# Fitting an antibody to a Pneumocystis protein

An arginine stands out at this site: it sits on a target helix, hydrogen-bonded to backbone from both chains of the starting antibody Fv. The target is a ribosomal protein/NADH dehydrogenase domain-containing protein from Pneumocystis, possibly just one domain of it. Every structure and binding outcome here is computed, not measured.

Target: MGRYVLPKHIKELRFHLCQISEESKNTRLFIRKAYPILKKNNPYIPVLIREALGVSPMLWVRYEYGKEENLSLEGLSVKECKERVNSLLFGT

Starting Fv: VH: QVQLVQSGAEVKKPGSSVKVSCKASGGTFSNYYFSWVRQAPGQGLEWMGRINTNIDITNYAQKFQGRVTITADKSTSTAYMELSSLRSEDTAVYYCARGRSFGSGYPDVLAYWGQGTLVTVSS VL: DIQMTQSPSSVSASVGDRVTITCRASQGISKFLAWYQQTPGKAPKLLIYAASKLQSGVPSRFSGSGSGTDFTLTISSLQPEDFATYYCQQDFPQPLTFGPGTKVDIK

In silico complex, binder last:
Amino acid sequence: MGRYVLPKHIKELRFHLCQISEESKNTRLFIRKAYPILKKNNPYIPVLIREALGVSPMLWVRYEYGKEENLSLEGLSVKECKERVNSLLFGT
Amino acid sequence: QVQLVQSGAEVKKPGSSVKVSCKASGGTFSNYYFSWVRQAPGQGLEWMGRINTNIDITNYAQKFQGRVTITADKSTSTAYMELSSLRSEDTAVYYCARGRSFGSGYPDVLAYWGQGTLVTVSS
Amino acid sequence: DIQMTQSPSSVSASVGDRVTITCRASQGISKFLAWYQQTPGKAPKLLIYAASKLQSGVPSRFSGSGSGTDFTLTISSLQPEDFATYYCQQDFPQPLTFGPGTKVDIK
């Protein structure tokens, strides 16, 4: 997973997904691997996991002054989740 | 309806810089990426970079890193793209484009486009 | 960087024809693929996003399909205003990359 030290402008991460659906399976696997590293390296930044039946997998990023954006994670492999999330968070 | 209106055509000498403006009207300026895409005569589309209008963070294609600067002025709802050290191969139509909203899940899908600005680089 | 290719590079067709354009990504991009139409002298216009979702205001004769690396844009019955160049674009990671375009010409 590498180092997940978040940029200063990121104030909160929020994952939305279904806890049991096949659609969210790889998102759940990605989060399982990434969450411990994110919390270890960013202990004061909330990383929230919001599960609900039938919810499409998404990542929400909150910035200063309440500004937010999201990305769909639908249909991604674990590797693709990492690539798409890293592109948003780190510009890579 | 959102409209993106760009500054007029420019003729530039090699080695100079150009700054193209893109004014957004009829909608909101915040909560979007604004991208710049160029098209050389008879050629395809080439993404140059984007700006997040909420936090002023930019991302550039590697090819343009070091030559392009994208900025935004929230007070005038205007995005800018400046390209320096111009060469003849930089002759192109330069488009600004606004992404889908930050709540859509697809913020890099380029939903609305400006009319384009022809920049001609000749000696 | 993700390279996008398109096939064919051009096609000649008549009004009423069914036209199919393909796009291929150099790696898997799931459904993060958009299609744009560009008529000569004008800016591109978004037609399809997320591989198959029709942008508001776009006629239903346009449809998209595909996932992973292979994608298709279909025009079910070509109209006079559809003679244009069509570009695919991945919106999966930066840098955003476009296909080289497919020109649809009148026969």

That arginine is R84, and the site also takes in a strand running through E69 and N70. Target residues have no prefix, while H: and L: mark the antibody's heavy and light chains, each numbered sequentially. Every candidate is built from, and compared with, the best design so far: the incumbent.

## 1. What does a combined edit at the aromatics do?

In H:Y33W/H:Y106R/L:F92L, the original H:Y33 hydrogen-bonds to E69, H:Y106 rests against S72, and L:F92 lies across L76, E80, E83 and R84.

Prediction: The candidate ranks far lower, with no reliable pose. No single edit can be blamed.

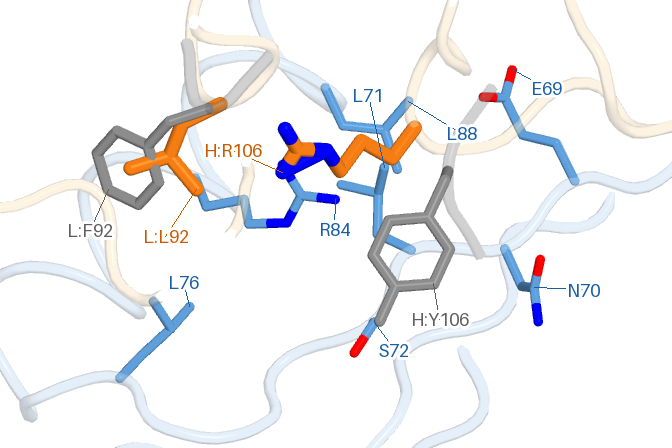
L:F92L and H:Y106R overlaid on the incumbent's pose near S72, L76 and R84, with old side chains gray, new ones orange and target residues blue. Only one of the repeated predictions is pictured each time, with dashes for its possible hydrogen bonds; some don't hold up in repeat predictions, and the text doesn't count them.

## 2. How does glutamine compare with aspartate?

L:D91Q changes a CDR-L3 residue whose backbone hydrogen-bonds to R84.

Prediction: The two rank about level, and the incumbent stays. The glutamine makes no lasting target contact, but L:S30 picks up E80, which may compensate.

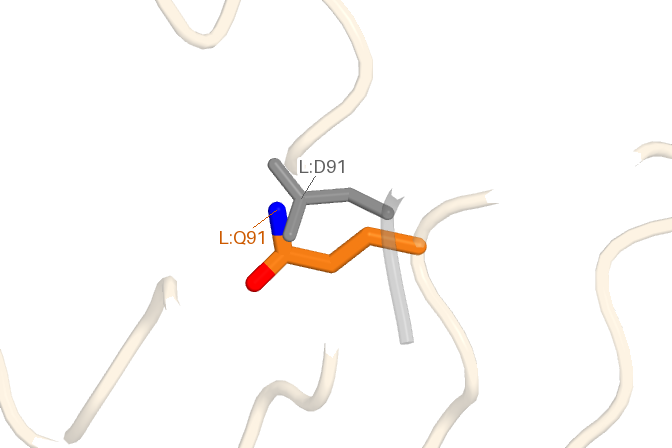
L:D91Q, with no target residue close enough to draw.

## 3. What about phenylalanine at H:105?

H:G105F replaces a CDR-H3 glycine whose backbone hydrogen-bonds to N70, S72 and R84.

Prediction: It comes out far behind, without a convincing pose. Glycine probably lets the backbone approach more closely than a side chain allows.

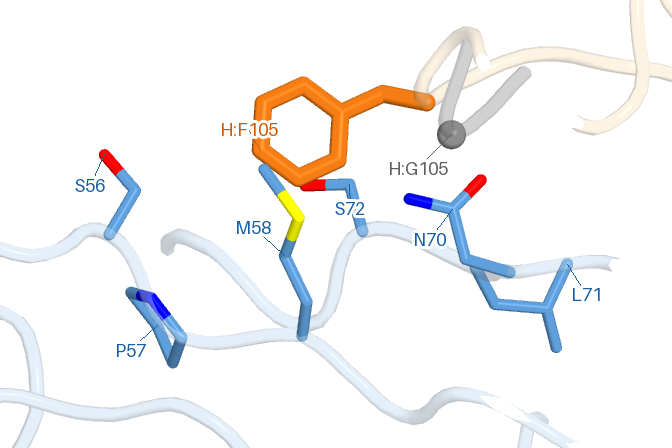
H:G105F overlaid on the incumbent's pose near M58, N70, L71 and S72.

## 4. Does arginine suit H:54?

H:N54R alters a CDR-H2 asparagine that leans on K67.

Prediction: A much lower rank, and the pose becomes uncertain. Repulsion between the arginine and K67 is a plausible cause.

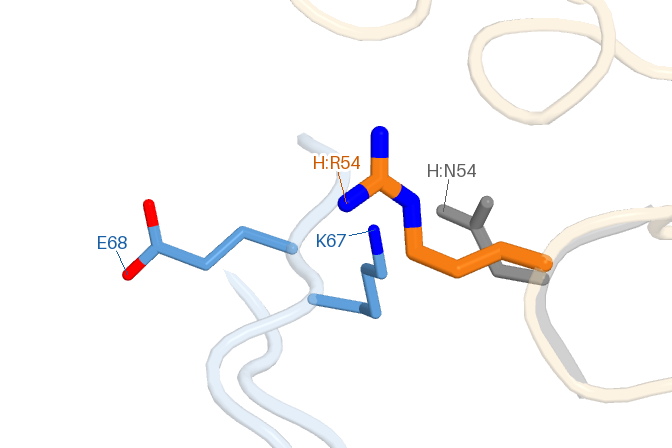
H:N54R overlaid on the incumbent's pose beside K67 and E68.

## 5. Serine or methionine in CDR-L1?

L:S30M replaces a serine that hydrogen-bonds to the backbone of E74 and G75.

Prediction: Methionine ranks lower and yields no dependable pose. It lacks the hydroxyl that likely steadies the antibody against this target loop.

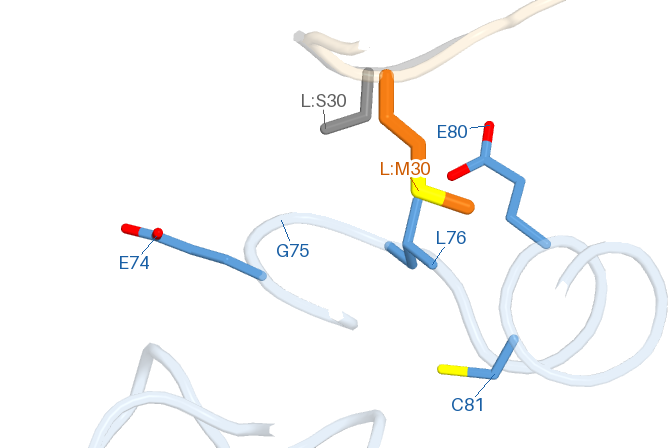
L:S30M overlaid on the incumbent's pose near E74, G75, L76 and E80.

## 6. How does lysine fare at H:103?

H:G103K adds a charged side chain to CDR-H3, where glycine only grazes W60 and N70.

Prediction: The candidate falls far behind, and its placement is unresolved. Partly burying a charge here may be costly, though the contacts cannot confirm that.

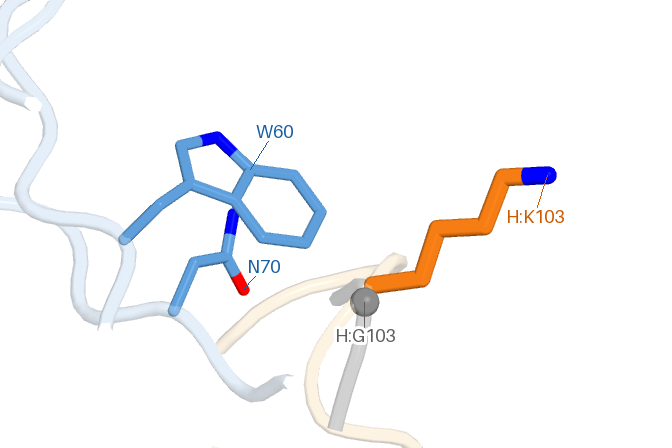
H:G103K overlaid on the incumbent's pose beside W60 and N70.

## 7. Is arginine a match for the E74 loop?

L:S30R puts a positive charge in place of the serine bonded to the E74 and G75 backbone.

Prediction: It ranks much lower, with no trustworthy pose. Despite the acids nearby, a small hydrogen-bonding group seems to fit better than a long chain.

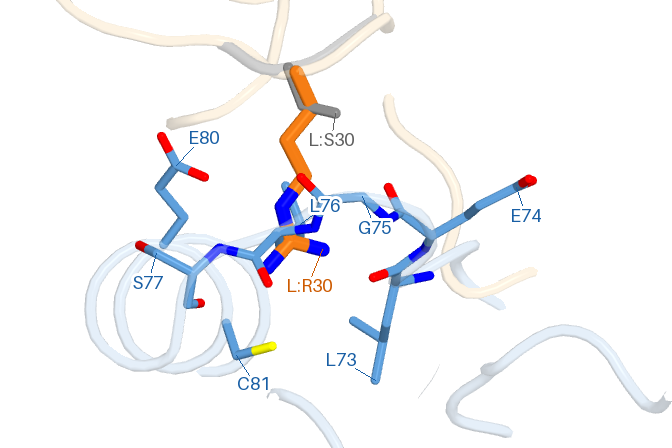
L:S30R overlaid on the incumbent's pose near E74, G75 and E80.

## 8. What happens with arginine at H:105?

H:G105R gives a long, flexible side chain to the position bonded to N70, S72 and R84.

Prediction: This one comes out behind. The pose shifts, and the arginine lies against S72 and E74, hydrogen-bonding to the E74 backbone. The R84 bond survives, but losing those to N70 and S72 probably outweighs the gains.

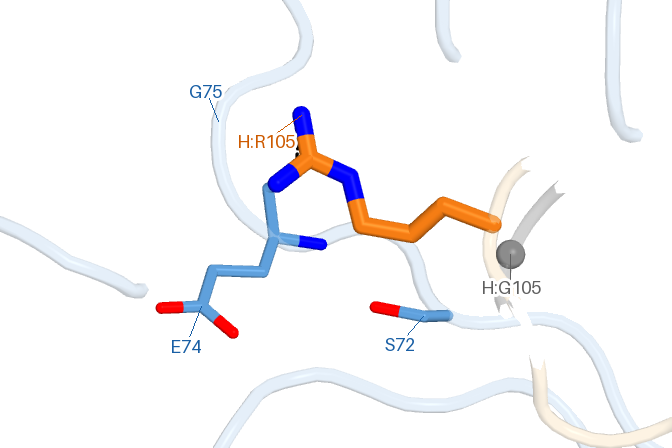
H:G105R near S72, E74 and G75, with the incumbent overlaid on the candidate's pose.

## 9. Amide or acid at H:59?

H:N59D charges a CDR-H2 residue that barely reaches G91.

Prediction: The acid ranks far lower, leaving no clear pose. So faint a contact does not explain the drop.

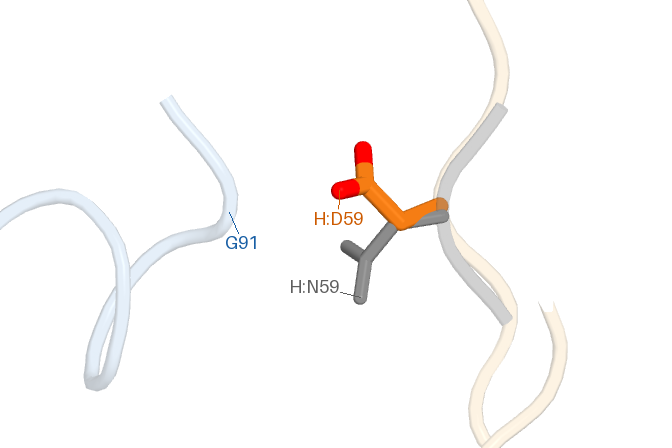
H:N59D beside G91.

## 10. What comes of editing three loops together?

The edits are H:N59H/H:G103F/L:F32L. Beforehand, H:N59 skims G91, H:G103 skims W60 and N70, and L:F32 packs against S72, L76 and R84.

Prediction: The candidate ranks higher and becomes the incumbent, carrying all three edits forward. H:H59 meets G91, while H:F103 covers W60 and E68 and hydrogen-bonds to N70 through its backbone. L:L32 keeps only R84, and L:K31 loses its salt bridge to E74. The added packing may outweigh those losses, but no edit can be credited alone.

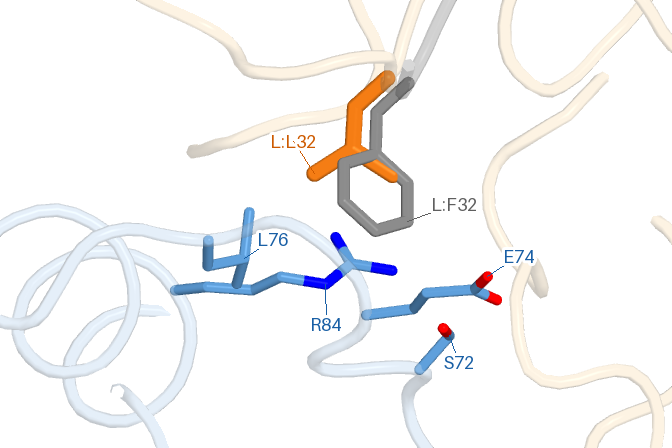
L:F32L among S72, E74, L76 and R84.

## 11. How does aspartate do near R84?

H:G105D places an acid where glycine's backbone bonds to N70, S72 and R84.

Prediction: It lands far behind, with no settled pose. Crowding of the strand likely matters more than any attraction to R84.

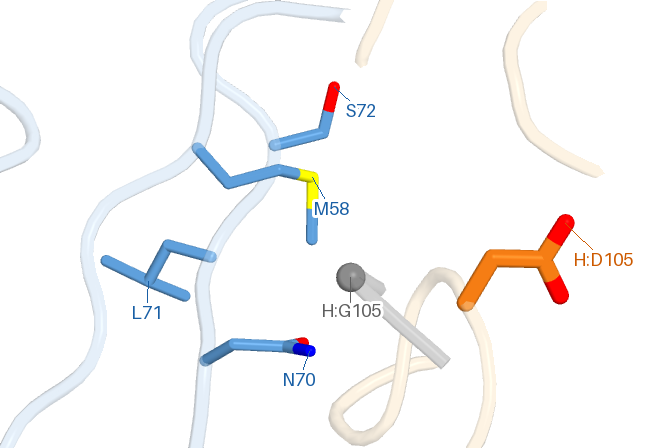
H:G105D overlaid on the incumbent's pose near M58, N70, L71 and S72.

## 12. Proline or isoleucine in CDR-L3?

L:P93I replaces a proline that only brushes S87.

Prediction: Isoleucine comes out far ahead and joins the incumbent. It packs against E83 and S87, probably covering helix surface that proline leaves open. Elsewhere, H:Y33 gains packing with E69 and L:Q94 bonds to the S87 backbone, while H:H59 leaves G91 and H:Y106 loses a hydrogen bond to S72.

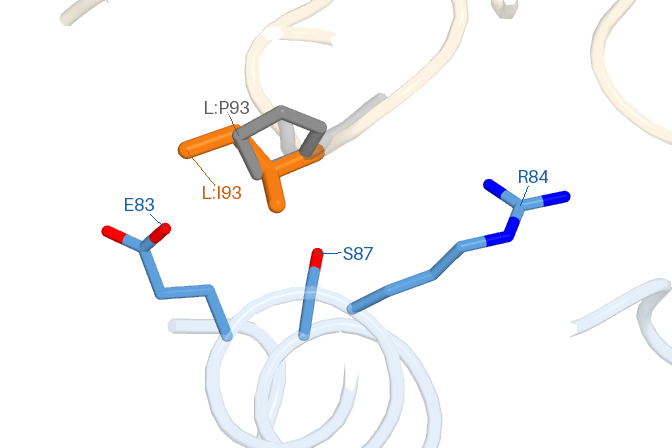
L:P93I beside E83, R84 and S87.

## 13. What does threonine do at H:105?

H:G105T brings a small, branched side chain to the glycine bonded to N70, S72 and R84.

Prediction: The rank is again far lower. Threonine touches M58, but all of glycine's hydrogen bonds disappear, and H:F103 comes off W60. Even a modest side chain appears to disturb the loop.

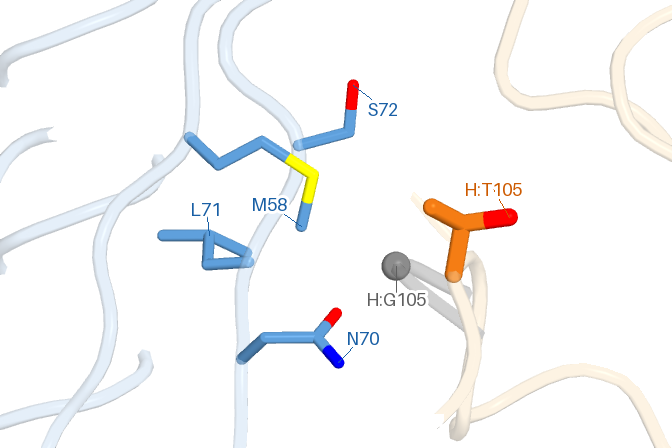
H:G105T near M58, N70, L71 and S72.

## 14. What is the effect of a more hydrophobic trio?

In H:Y33W/H:G105L/L:S30P, the outgoing tyrosine packs against and bonds to E69, the glycine bonds to N70, S72 and R84, and the serine bonds to the G75 backbone.

Prediction: The trio ranks much lower. In a shifted pose, H:L105 packs widely, including against V61, L71 and L88, and L:P30 meets G75 and L76. H:W33 finds no steady partner, and H:N52 loses E69. The new packing apparently cannot replace the original hydrogen bonds, though the edits' effects are inseparable.

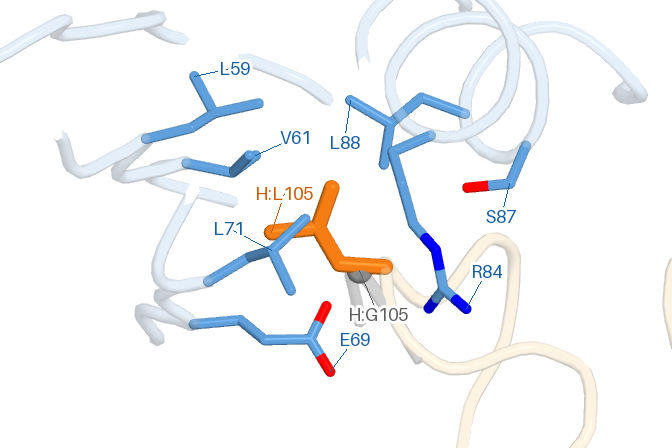
H:G105L near V61, E69, L71, R84 and L88, with the incumbent overlaid on the candidate's pose.

## 15. How much does a hydroxyl matter?

H:Y33F removes the hydroxyl from the CDR-H1 ring that packs against and hydrogen-bonds to E69.

Prediction: The rank is essentially unchanged, so tyrosine stays. Phenylalanine barely reaches E69 and L88, but H:H59 gains F90 and G91, and L:Q94 gains G91. The hydrogen bond looks dispensable, perhaps because these contacts offset it.

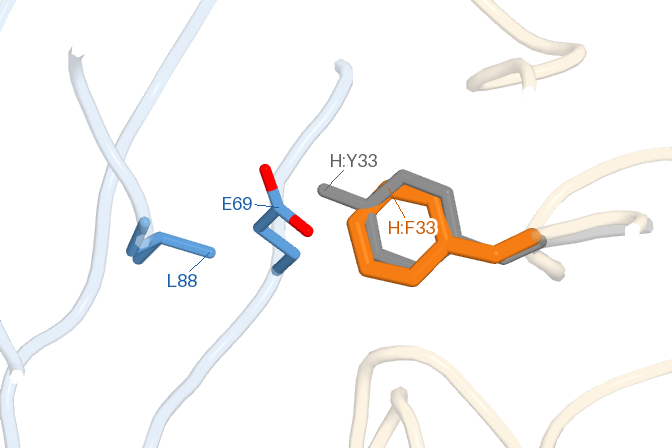
H:Y33F beside E69 and L88.

## 16. Ring or branched chain at H:102?

H:F102I changes a CDR-H3 residue that packs against E69 and pairs backbone to backbone with N70.

Prediction: The candidate comes out ahead and is the new incumbent. Isoleucine keeps both interactions, H:F103 adds E69, H:H59 regains G91, and H:I55 trades H9 for K67. A branched residue that favors strand geometry may help its neighbors settle.

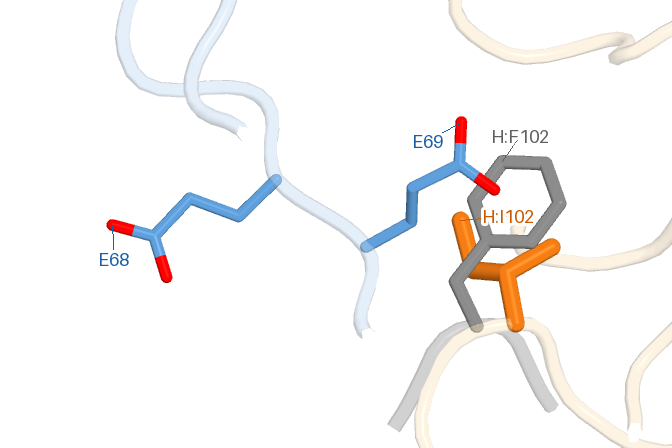
H:F102I beside E68 and E69.

## 17. Asparagine or lysine opposite E69?

H:N52K replaces a CDR-H2 asparagine that hydrogen-bonds to E69.

Prediction: Lysine ranks lower and is not kept. It forms a salt bridge with E69, but H:I55 loses K67 and L:Q94 loses G91. The bridge may not repay the cost of accommodating a longer, charged side chain.

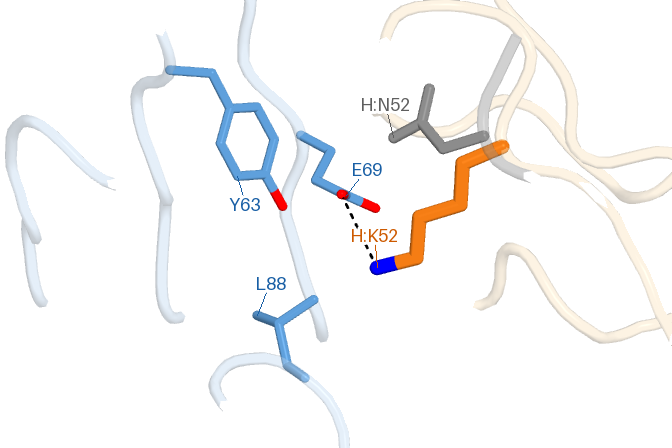
H:N52K near Y63, E69 and L88.

## What this target wants

The best design is candidate 16, carrying H:N59H/H:F102I/H:G103F/L:F32L/L:P93I. It ranks far higher than the start, with a confidently predicted interface.

Final Fv: VH: QVQLVQSGAEVKKPGSSVKVSCKASGGTFSNYYFSWVRQAPGQGLEWMGRINTNIDITHYAQKFQGRVTITADKSTSTAYMELSSLRSEDTAVYYCARGRSIFSGYPDVLAYWGQGTLVTVSS VL: DIQMTQSPSSVSASVGDRVTITCRASQGISKLLAWYQQTPGKAPKLLIYAASKLQSGVPSRFSGSGSGTDFTLTISSLQPEDFATYYCQQDFIQPLTFGPGTKVDIK

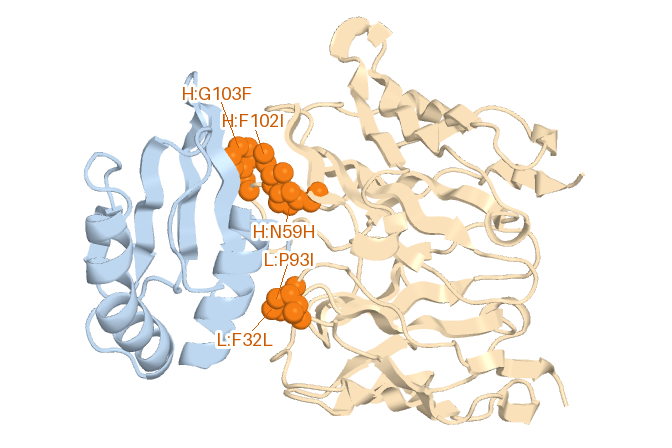
The final complex, with the target pale blue, the antibody pale orange and the changed side chains as orange spheres.

The predictions favor CDR-H3 backbone bonds to the N70–S72 strand, with glycine at H:105, since every replacement tried there ranks lower. Isoleucine is preferred at H:102. Phenylalanine at H:103 covers W60, though it is tested only together with H:H59 and L:L32.

On the helix, the favored design holds R84 through the backbones of H:G105, L:D91 and L:F92, and packs hydrophobic side chains at L:92 and L:93. Isoleucine at L:93 gives the largest predicted gain from a single edit.

Around the edges, the predictions favor small, neutral polar residues: serine at L:30 and asparagine at H:52 and H:54. H:33 accepts tyrosine or phenylalanine. They argue against long side chains at L:30 and against the charges tried at H:52, H:54, H:59 and H:103, even where a salt bridge forms.